Biochemist: The target is general secretion pathway protein GspB from the Azotobacter group, possibly a single domain of it.

Target sequence: MLGFHELPDELRRSLPPLSLAGFSYADDAHLRMAVINDRILRQGDQAGPGVVLERIAGDGVVLNYRGYRFRPR

Starting minibinder: MSKDERIKALGIELLEKIEESLPPEVRKVYKKIKKKYIKGKIKTAEEILNDIKNILKELIKEYPDNKKLQKVFKSFLEAAKVLMKILNQ

A model of the two together, with the target as the first chain:
Amino acid sequence: MLGFHELPDELRRSLPPLSLAGFSYADDAHLRMAVINDRILRQGDQAGPGVVLERIAGDGVVLNYRGYRFRPR
Amino acid sequence: MSKDERIKALGIELLEKIEESLPPEVRKVYKKIKKKYIKGKIKTAEEILNDIKNILKELIKEYPDNKKLQKVFKSFLEAAKVLMKILNQ
């Protein structure tokens, strides 16, 4: 899994703005939530064009952009 | 948009997410309780978040023996705490 700056340059350039304000973990996946770009998102929700909130863990979130899994900034 | 306005919008969105996650019979009770708190004047972000906490606490009282629902309510209380943390930053 990649940090944001470890994404290929082409992908970083095309990535829409993403701002993670916070997240709330729960044992039940459908109860997990994150605040990204001033929206409340659950696992599987789109965080932006082509960007999916793939997983919310106890220590952070994982985003997926065009098949690349990465941590937000 | 100001930070306070952003958190207000998130609080309203959380109220909607809570409603969507509830079974129909619980949703009816939720709406009644919500009406008690969502009256009158314009509220600050902090007031909205406190209302959410009070609504969830009342829901827990209505369903004291339903552990599944209590776990759901506890999770949304934690979500409200995240929003309060963002407000204080």
């Amino acid at each position: 899994m990649l940090g944001f700056h470890e994404l290929p340059d082409e992908l970083r350039r095309s990535l829409p703005p993403l701002s993670l304000a916070g997240f709330s973990y729960a044992d039940d996946a459908h109860l997990r939530m994150a605040v990204i770009n001033d929206r409340i998102l659950r696992q599987g929700d789109q965080a932006g064009p082509g960007v999916v909130l793939e997983r919310i863990a106890g220590d952070g979130v994982v985003l997926n952009y065009r098949g690349y899994r990465f941590r937000p900034r | 948009m100001s930070k306070d306005e952003r958190i207000k919008a998130l609080g309203i969105e959380l109220l909607e997410k809570i409603e969507e996650s509830l079974p129909p019979e619980v949703r009816k009770v939720y709406k009644k309780i919500k009406k008690k708190y969502i009256k009158g004047k314009i509220k600050t972000a902090e007031e909205i978040l406190n209302d959410i906490k009070n609504i969830l606490k009342e829901l827990i009282k209505e369903y004291p023996d339903n552990k599944k629902l209590q776990k759901v309510f506890k999770s949304f209380l934690e979500a409200a705490k995240v929003l309060m943390k963002i407000l204080n930053q």

Structural biologist: All structures and outcomes here are computed predictions, untested by experiment.

Biochemist: How would binding shift if the binder took on E13I/V72M/I86L?

Structural biologist: It would likely weaken greatly. In the starting binder, E13 on helix 1 forms a salt bridge with target R39 and a hydrogen bond to the backbone of target I40. On helix 4, V72 rests against target L31, and I86 against target A21 and V35. The variant cannot be placed reliably, so no single edit takes the blame.

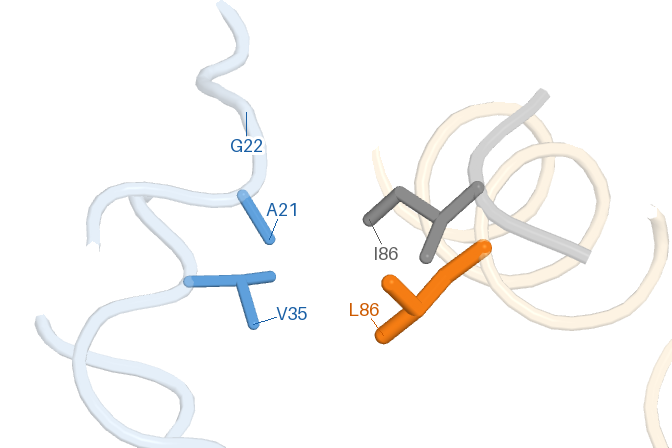
Binder edit I86L near target A21, G22 and V35, with the old side chain gray, the new one orange and target residues blue. Dashes in these pictures mark polar contacts in a single prediction; the text counts only contacts that most of the models share.

Biochemist: Suppose A79N were present. Would the design become a poorer binder?

Structural biologist: No, it is predicted to be a better one, and it becomes the current lead. This helix 4 position trades packing against target M33 for light contact with target S24. An amide may suit that polar neighbor, though so faint a contact hardly explains the gain.

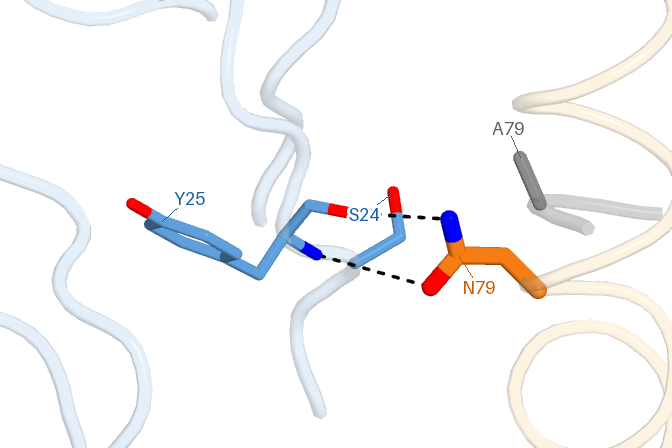
A79N near target S24 and Y25, with the old binder overlaid on the new pose.

Biochemist: Would L14I/S21D/V72L bind any differently from the current lead?

Structural biologist: Yes, far more weakly, by prediction. Binder position 14 still meets target I40, position 72 still grazes target L31, and position 21 swaps a hydrogen bond to target R42 for a salt bridge. These contacts do not account for the drop.

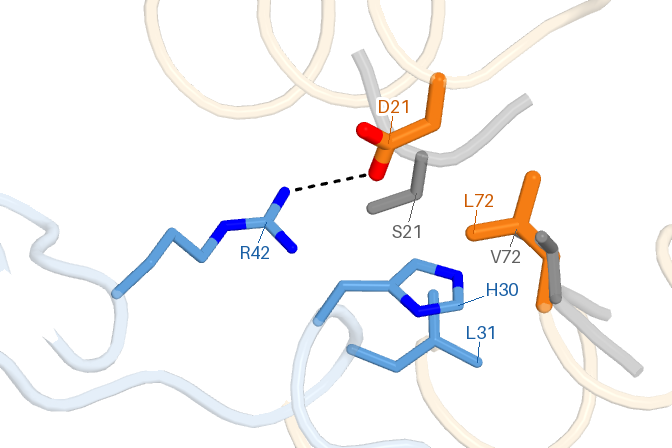
S21D and V72L with target H30, L31 and R42.

Biochemist: Briefly, what is the expected effect of E13V?

Structural biologist: It is expected to diminish binding sharply. The glutamate's links to target R39 and I40 disappear, valine finds no lasting partner, and the binder shifts. Its branched side chain may fit poorly here or unsettle helix 1.

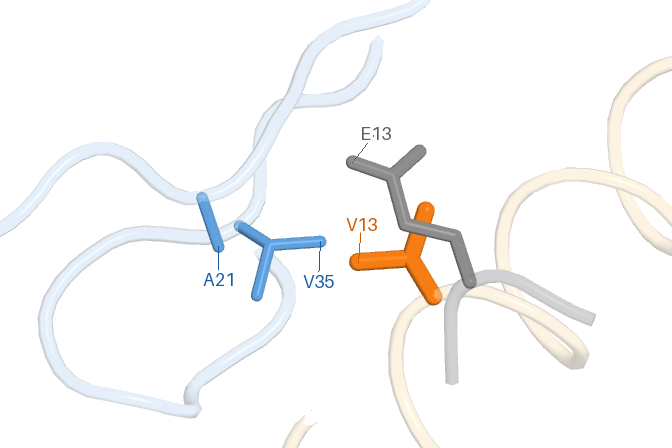
E13V with target A21 and V35, the old binder overlaid on the new pose.

Biochemist: What happens to binding if we go with E13W/L14W/Q89N?

Structural biologist: Predicted binding gets much weaker. Binder E13 and L14 both lie against target I40 in the current lead, while Q89, in a loop, has no steady partner. No dependable pose emerges for the variant. Adjacent tryptophans might crowd the interface, but their effects are not isolated.

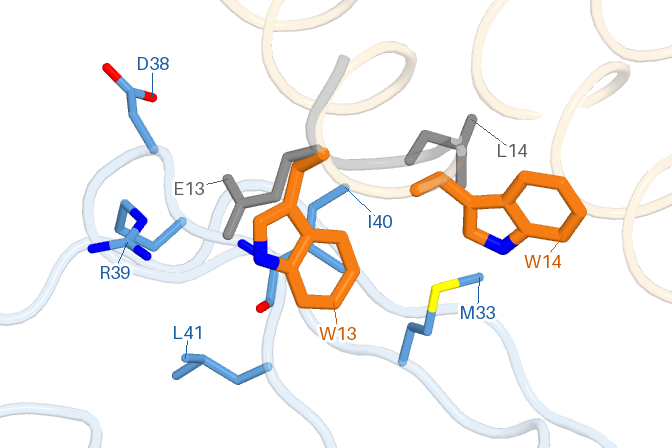
E13W and L14W overlaid on the earlier design's pose, with target M33, D38, R39, I40 and L41.

Biochemist: How would binding shift with L14M/K71L/V82A?

Structural biologist: It would probably fall steeply. Beforehand, binder L14 packs against target I40, K71 brushes target D28 and L31, and V82 brushes target F23. Afterward the binder's placement is uncertain, leaving the cause unresolved.

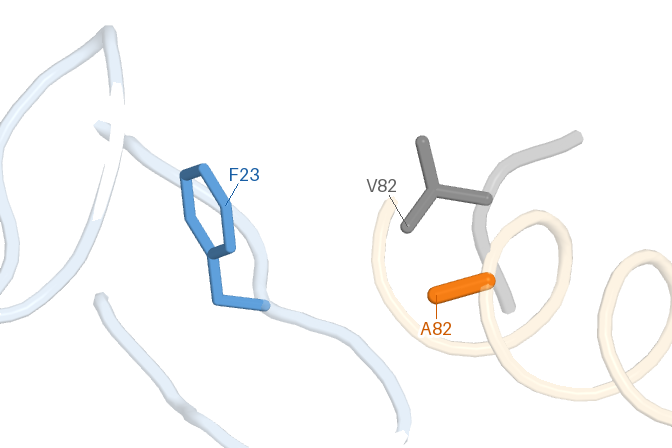
V82A beside target F23.

Biochemist: Suppose the binder carried E13F/K17D/S75K. Would it be poorer?

Structural biologist: Yes, much poorer in the prediction. The edits replace E13, which engages target R39 and I40, along with K17 against target I40 and S75 against target L31. Without a trustworthy pose, I cannot say what the replacements do.

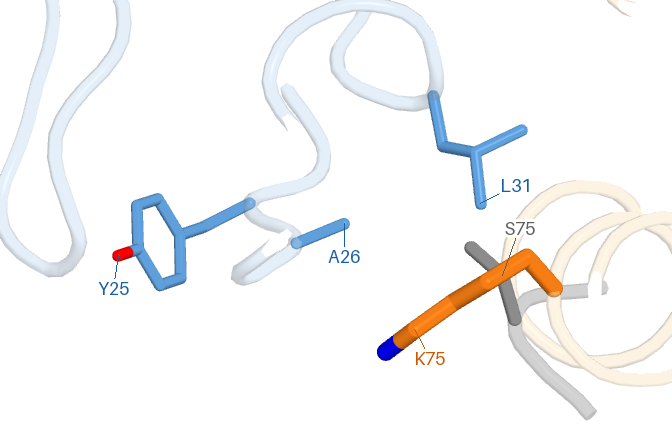
S75K with target Y25, A26 and L31.

Biochemist: Would E13A bind any differently from the current lead?

Structural biologist: No, predicted binding is essentially the same, and the edit is not kept. Alanine loses the salt bridge to target R39 and the hydrogen bond to target I40, which it only grazes. Those bonds therefore seem dispensable. Alanine is small and favors helices, which suggests that valine's trouble lies in its shape.

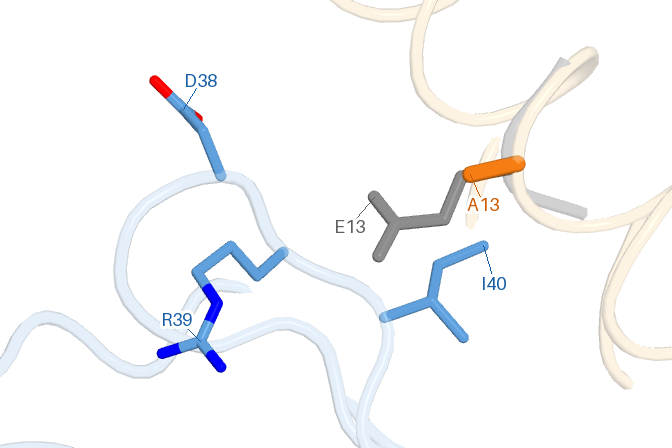
E13A with target D38, R39 and I40.

Biochemist: What effect should we expect from K17F?

Structural biologist: It is expected to enhance binding, and it joins A79N in the current lead. Lysine at this helix 1 position meets only target I40. Phenylalanine lies against target M33, I40 and R42, with a backbone hydrogen bond to R42, and binder E20 gains a salt bridge to that arginine. The ring plausibly covers this partly nonpolar patch better than a flexible, charged chain.

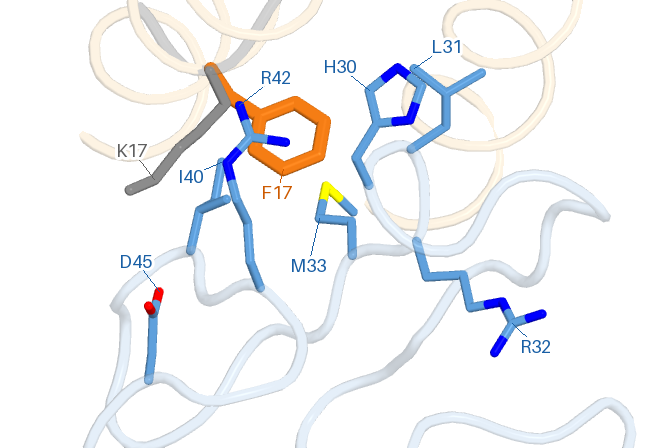
K17F with target H30, L31, R32, M33, I40, R42 and D45.

Biochemist: What happens if we go with E13Q/S75A/K85S?

Structural biologist: Modelled binding improves, and all three edits enter the current lead. Binder Q13 gives up the salt bridge to target R39 but hydrogen bonds to the backbones of target D38 and I40, a job that suits a neutral amide. A75 loses serine's hydrogen bond to the target L31 backbone and only skims target A26 and L31. Position 85 has no steady contact either way.

Elsewhere, binder F17 gains target L31 and R32, N79 settles against target S24, and L10 loses its packing against target V35, R39 and I40. The credit cannot go to any one edit.

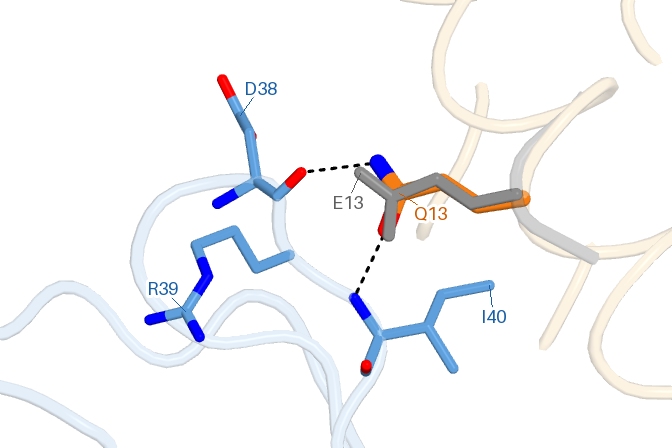
E13Q with target D38, R39 and I40.

Biochemist: How would binding shift if the binder took on L14V?

Structural biologist: It would probably not shift, so leucine stays. Both side chains rest against target I40, suggesting that a smaller hydrophobic residue suffices.

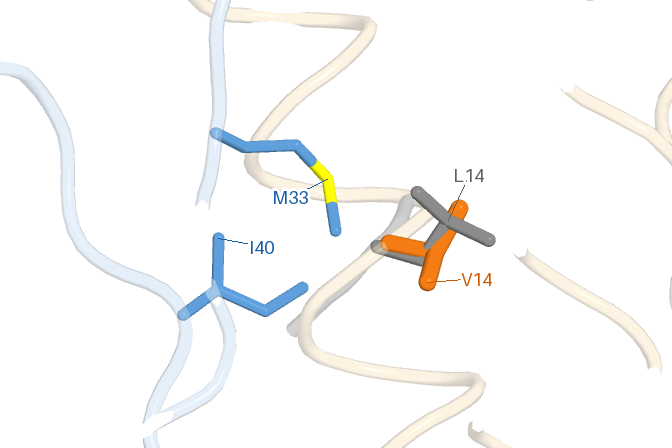
L14V with target M33 and I40.

Biochemist: Suppose E20Q were present. Would binding suffer?

Structural biologist: No, it is predicted to be about as good as before. The salt bridge to target R42 gives way to a glancing contact, so that charge pair seems to add little.

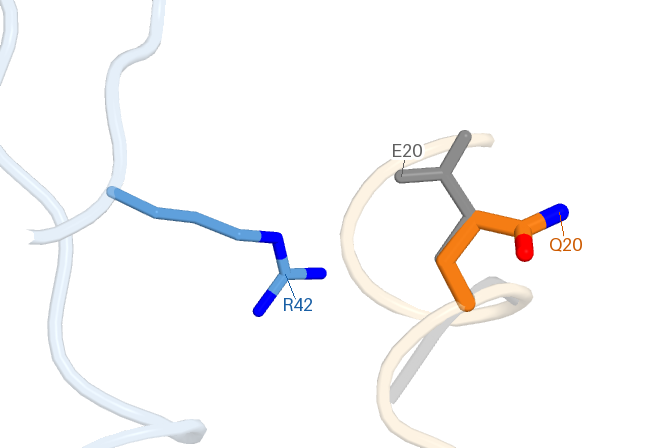
E20Q beside target R42.

Biochemist: Would E20M bind any differently from the current lead?

Structural biologist: No, computed binding is essentially unchanged, and E20 stays. Methionine also loses the salt bridge and scarcely reaches target R42. Perhaps the bridge's attraction only just repays the cost of drawing the charges away from water.

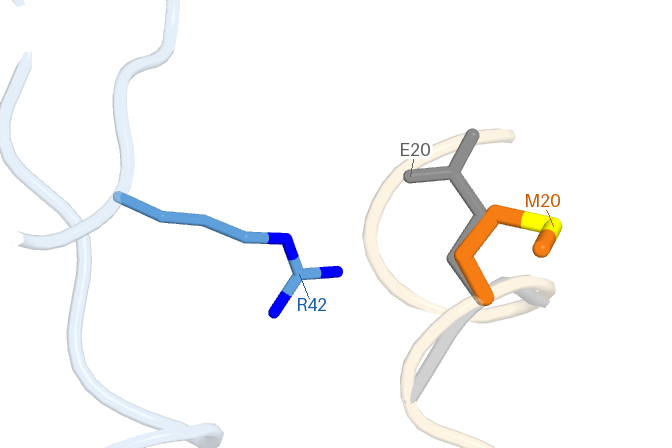
E20M beside target R42.

Biochemist: In short, what is the expected effect of L83G?

Structural biologist: It is expected to diminish binding. Leucine on helix 4 packs against target M33, whereas glycine makes no lasting contact, and binder N79 loses a hydrogen bond to the target Y25 backbone. Lost hydrophobic packing and a more flexible helix could both contribute.

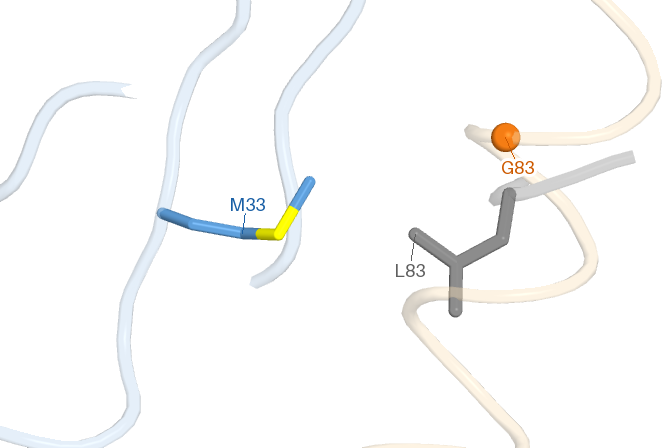
L83G beside target M33.

Biochemist: What happens to binding with L14R?

Structural biologist: It gets far weaker in the prediction. Arginine still lies against target I40, but binder Q13 loses its bond to target D38, and F17 loses target L31 and R32. Helix 4 gains packing against target G22, L31 and M33 without making up the difference. Since leucine and valine both serve, a long, charged side chain probably suits this nonpolar spot poorly.

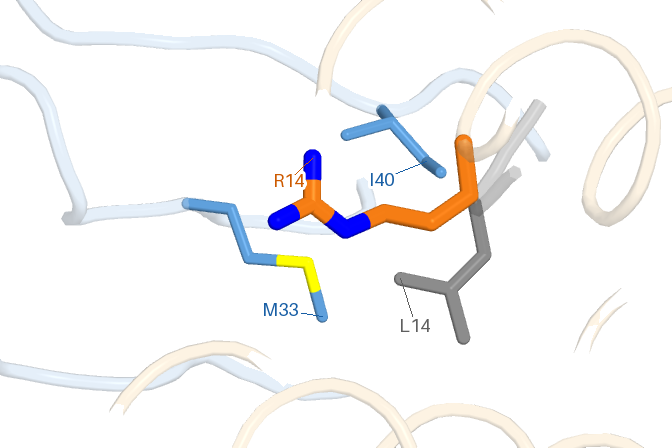
L14R with target M33 and I40.

Biochemist: How would binding shift with F17D?

Structural biologist: It would likely weaken greatly. Aspartate forms a salt bridge with target R42 but gives up the ring's packing across target L31, R32, M33, I40 and R42. Binder E20 loses its own bridge, and R6 and Q13 lose contacts with target D38, although L10 and A75 gain some packing. A charge pair apparently cannot replace that broad coverage.

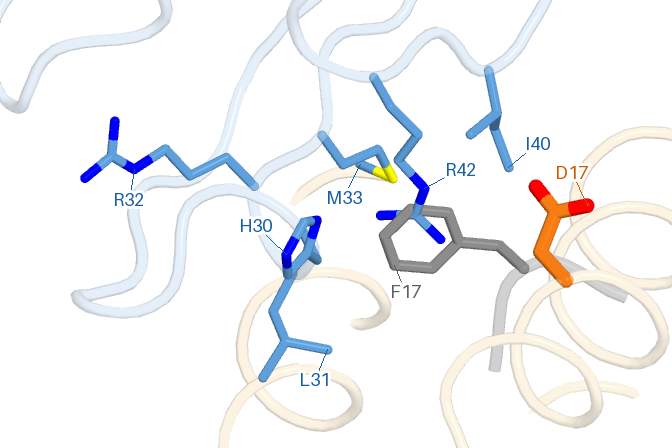
F17D with target H30, L31, R32, M33, I40 and R42.

Biochemist: Suppose K71P were present. Would the binder be poorer?

Structural biologist: No, it is predicted to do about as well, and the edit is not kept. Lysine only grazes target L31, and proline has no steady partner. Binder L10 and V72 gain packing, while F17 loses target R32 and N79 loses contacts with target S24 and Y25. Proline often disrupts helices, but it seems tolerated at this point in helix 4.

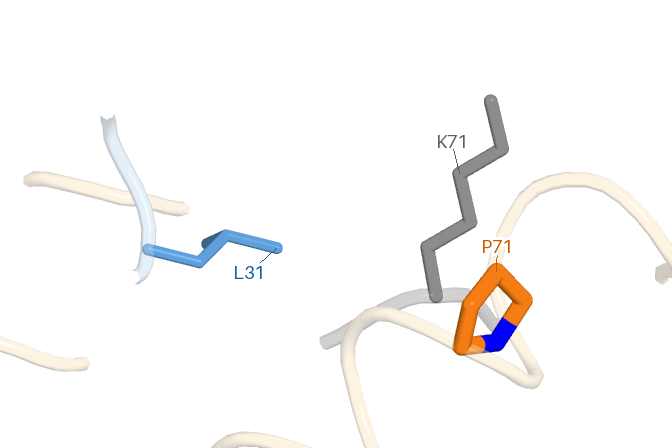
K71P beside target L31.

Biochemist: Which design comes out best overall?

Structural biologist: The one carrying E13Q/K17F/S75A/A79N/K85S. Its predicted binding is far better than the starting design's, and its interface is modelled with confidence.

Final sequence: MSKDERIKALGIQLLEFIEESLPPEVRKVYKKIKKKYIKGKIKTAEEILNDIKNILKELIKEYPDNKKLQKVFKAFLENAKVLMSILNQ

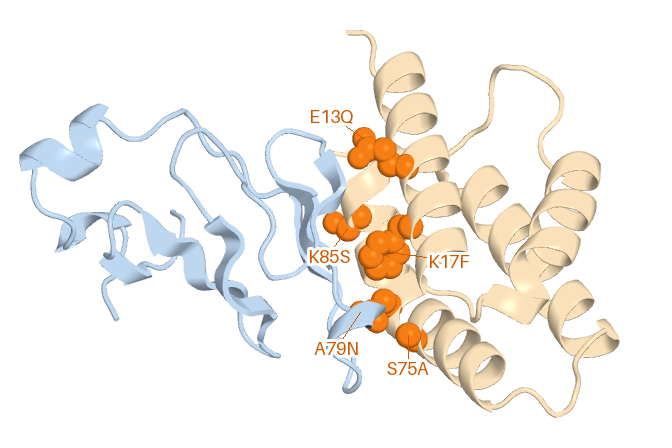
The whole final complex, with the target pale blue, the binder pale orange and side chains that differ from the start as orange spheres.

Biochemist: What does this target want from a binder?

Structural biologist: The predictions favor hydrophobic cover over target strand residues M33 and I40, supplied by binder helices 1 and 4. That means phenylalanine at binder position 17, a modest aliphatic residue such as leucine or valine at 14, and leucine at 83.

Around that core they favor neutral hydrogen bonding groups. Asparagine at 79 bonds to target S24 and the Y25 backbone in the final model. Glutamine at 13 reaches the target D38 and I40 backbones, though its benefit appears only alongside other edits. Binder R6 pairs with target D38, S21 bonds to target R42, and I86 covers target A21, G22 and V35, but none of these is tested alone.

The salt bridges from binder positions 13 and 20 appear optional. The predictions argue against valine at 13, arginine at 14, aspartate at 17 and glycine at 83. Isoleucine and aromatic residues at 13 also deserve caution, although they are seen only in combinations.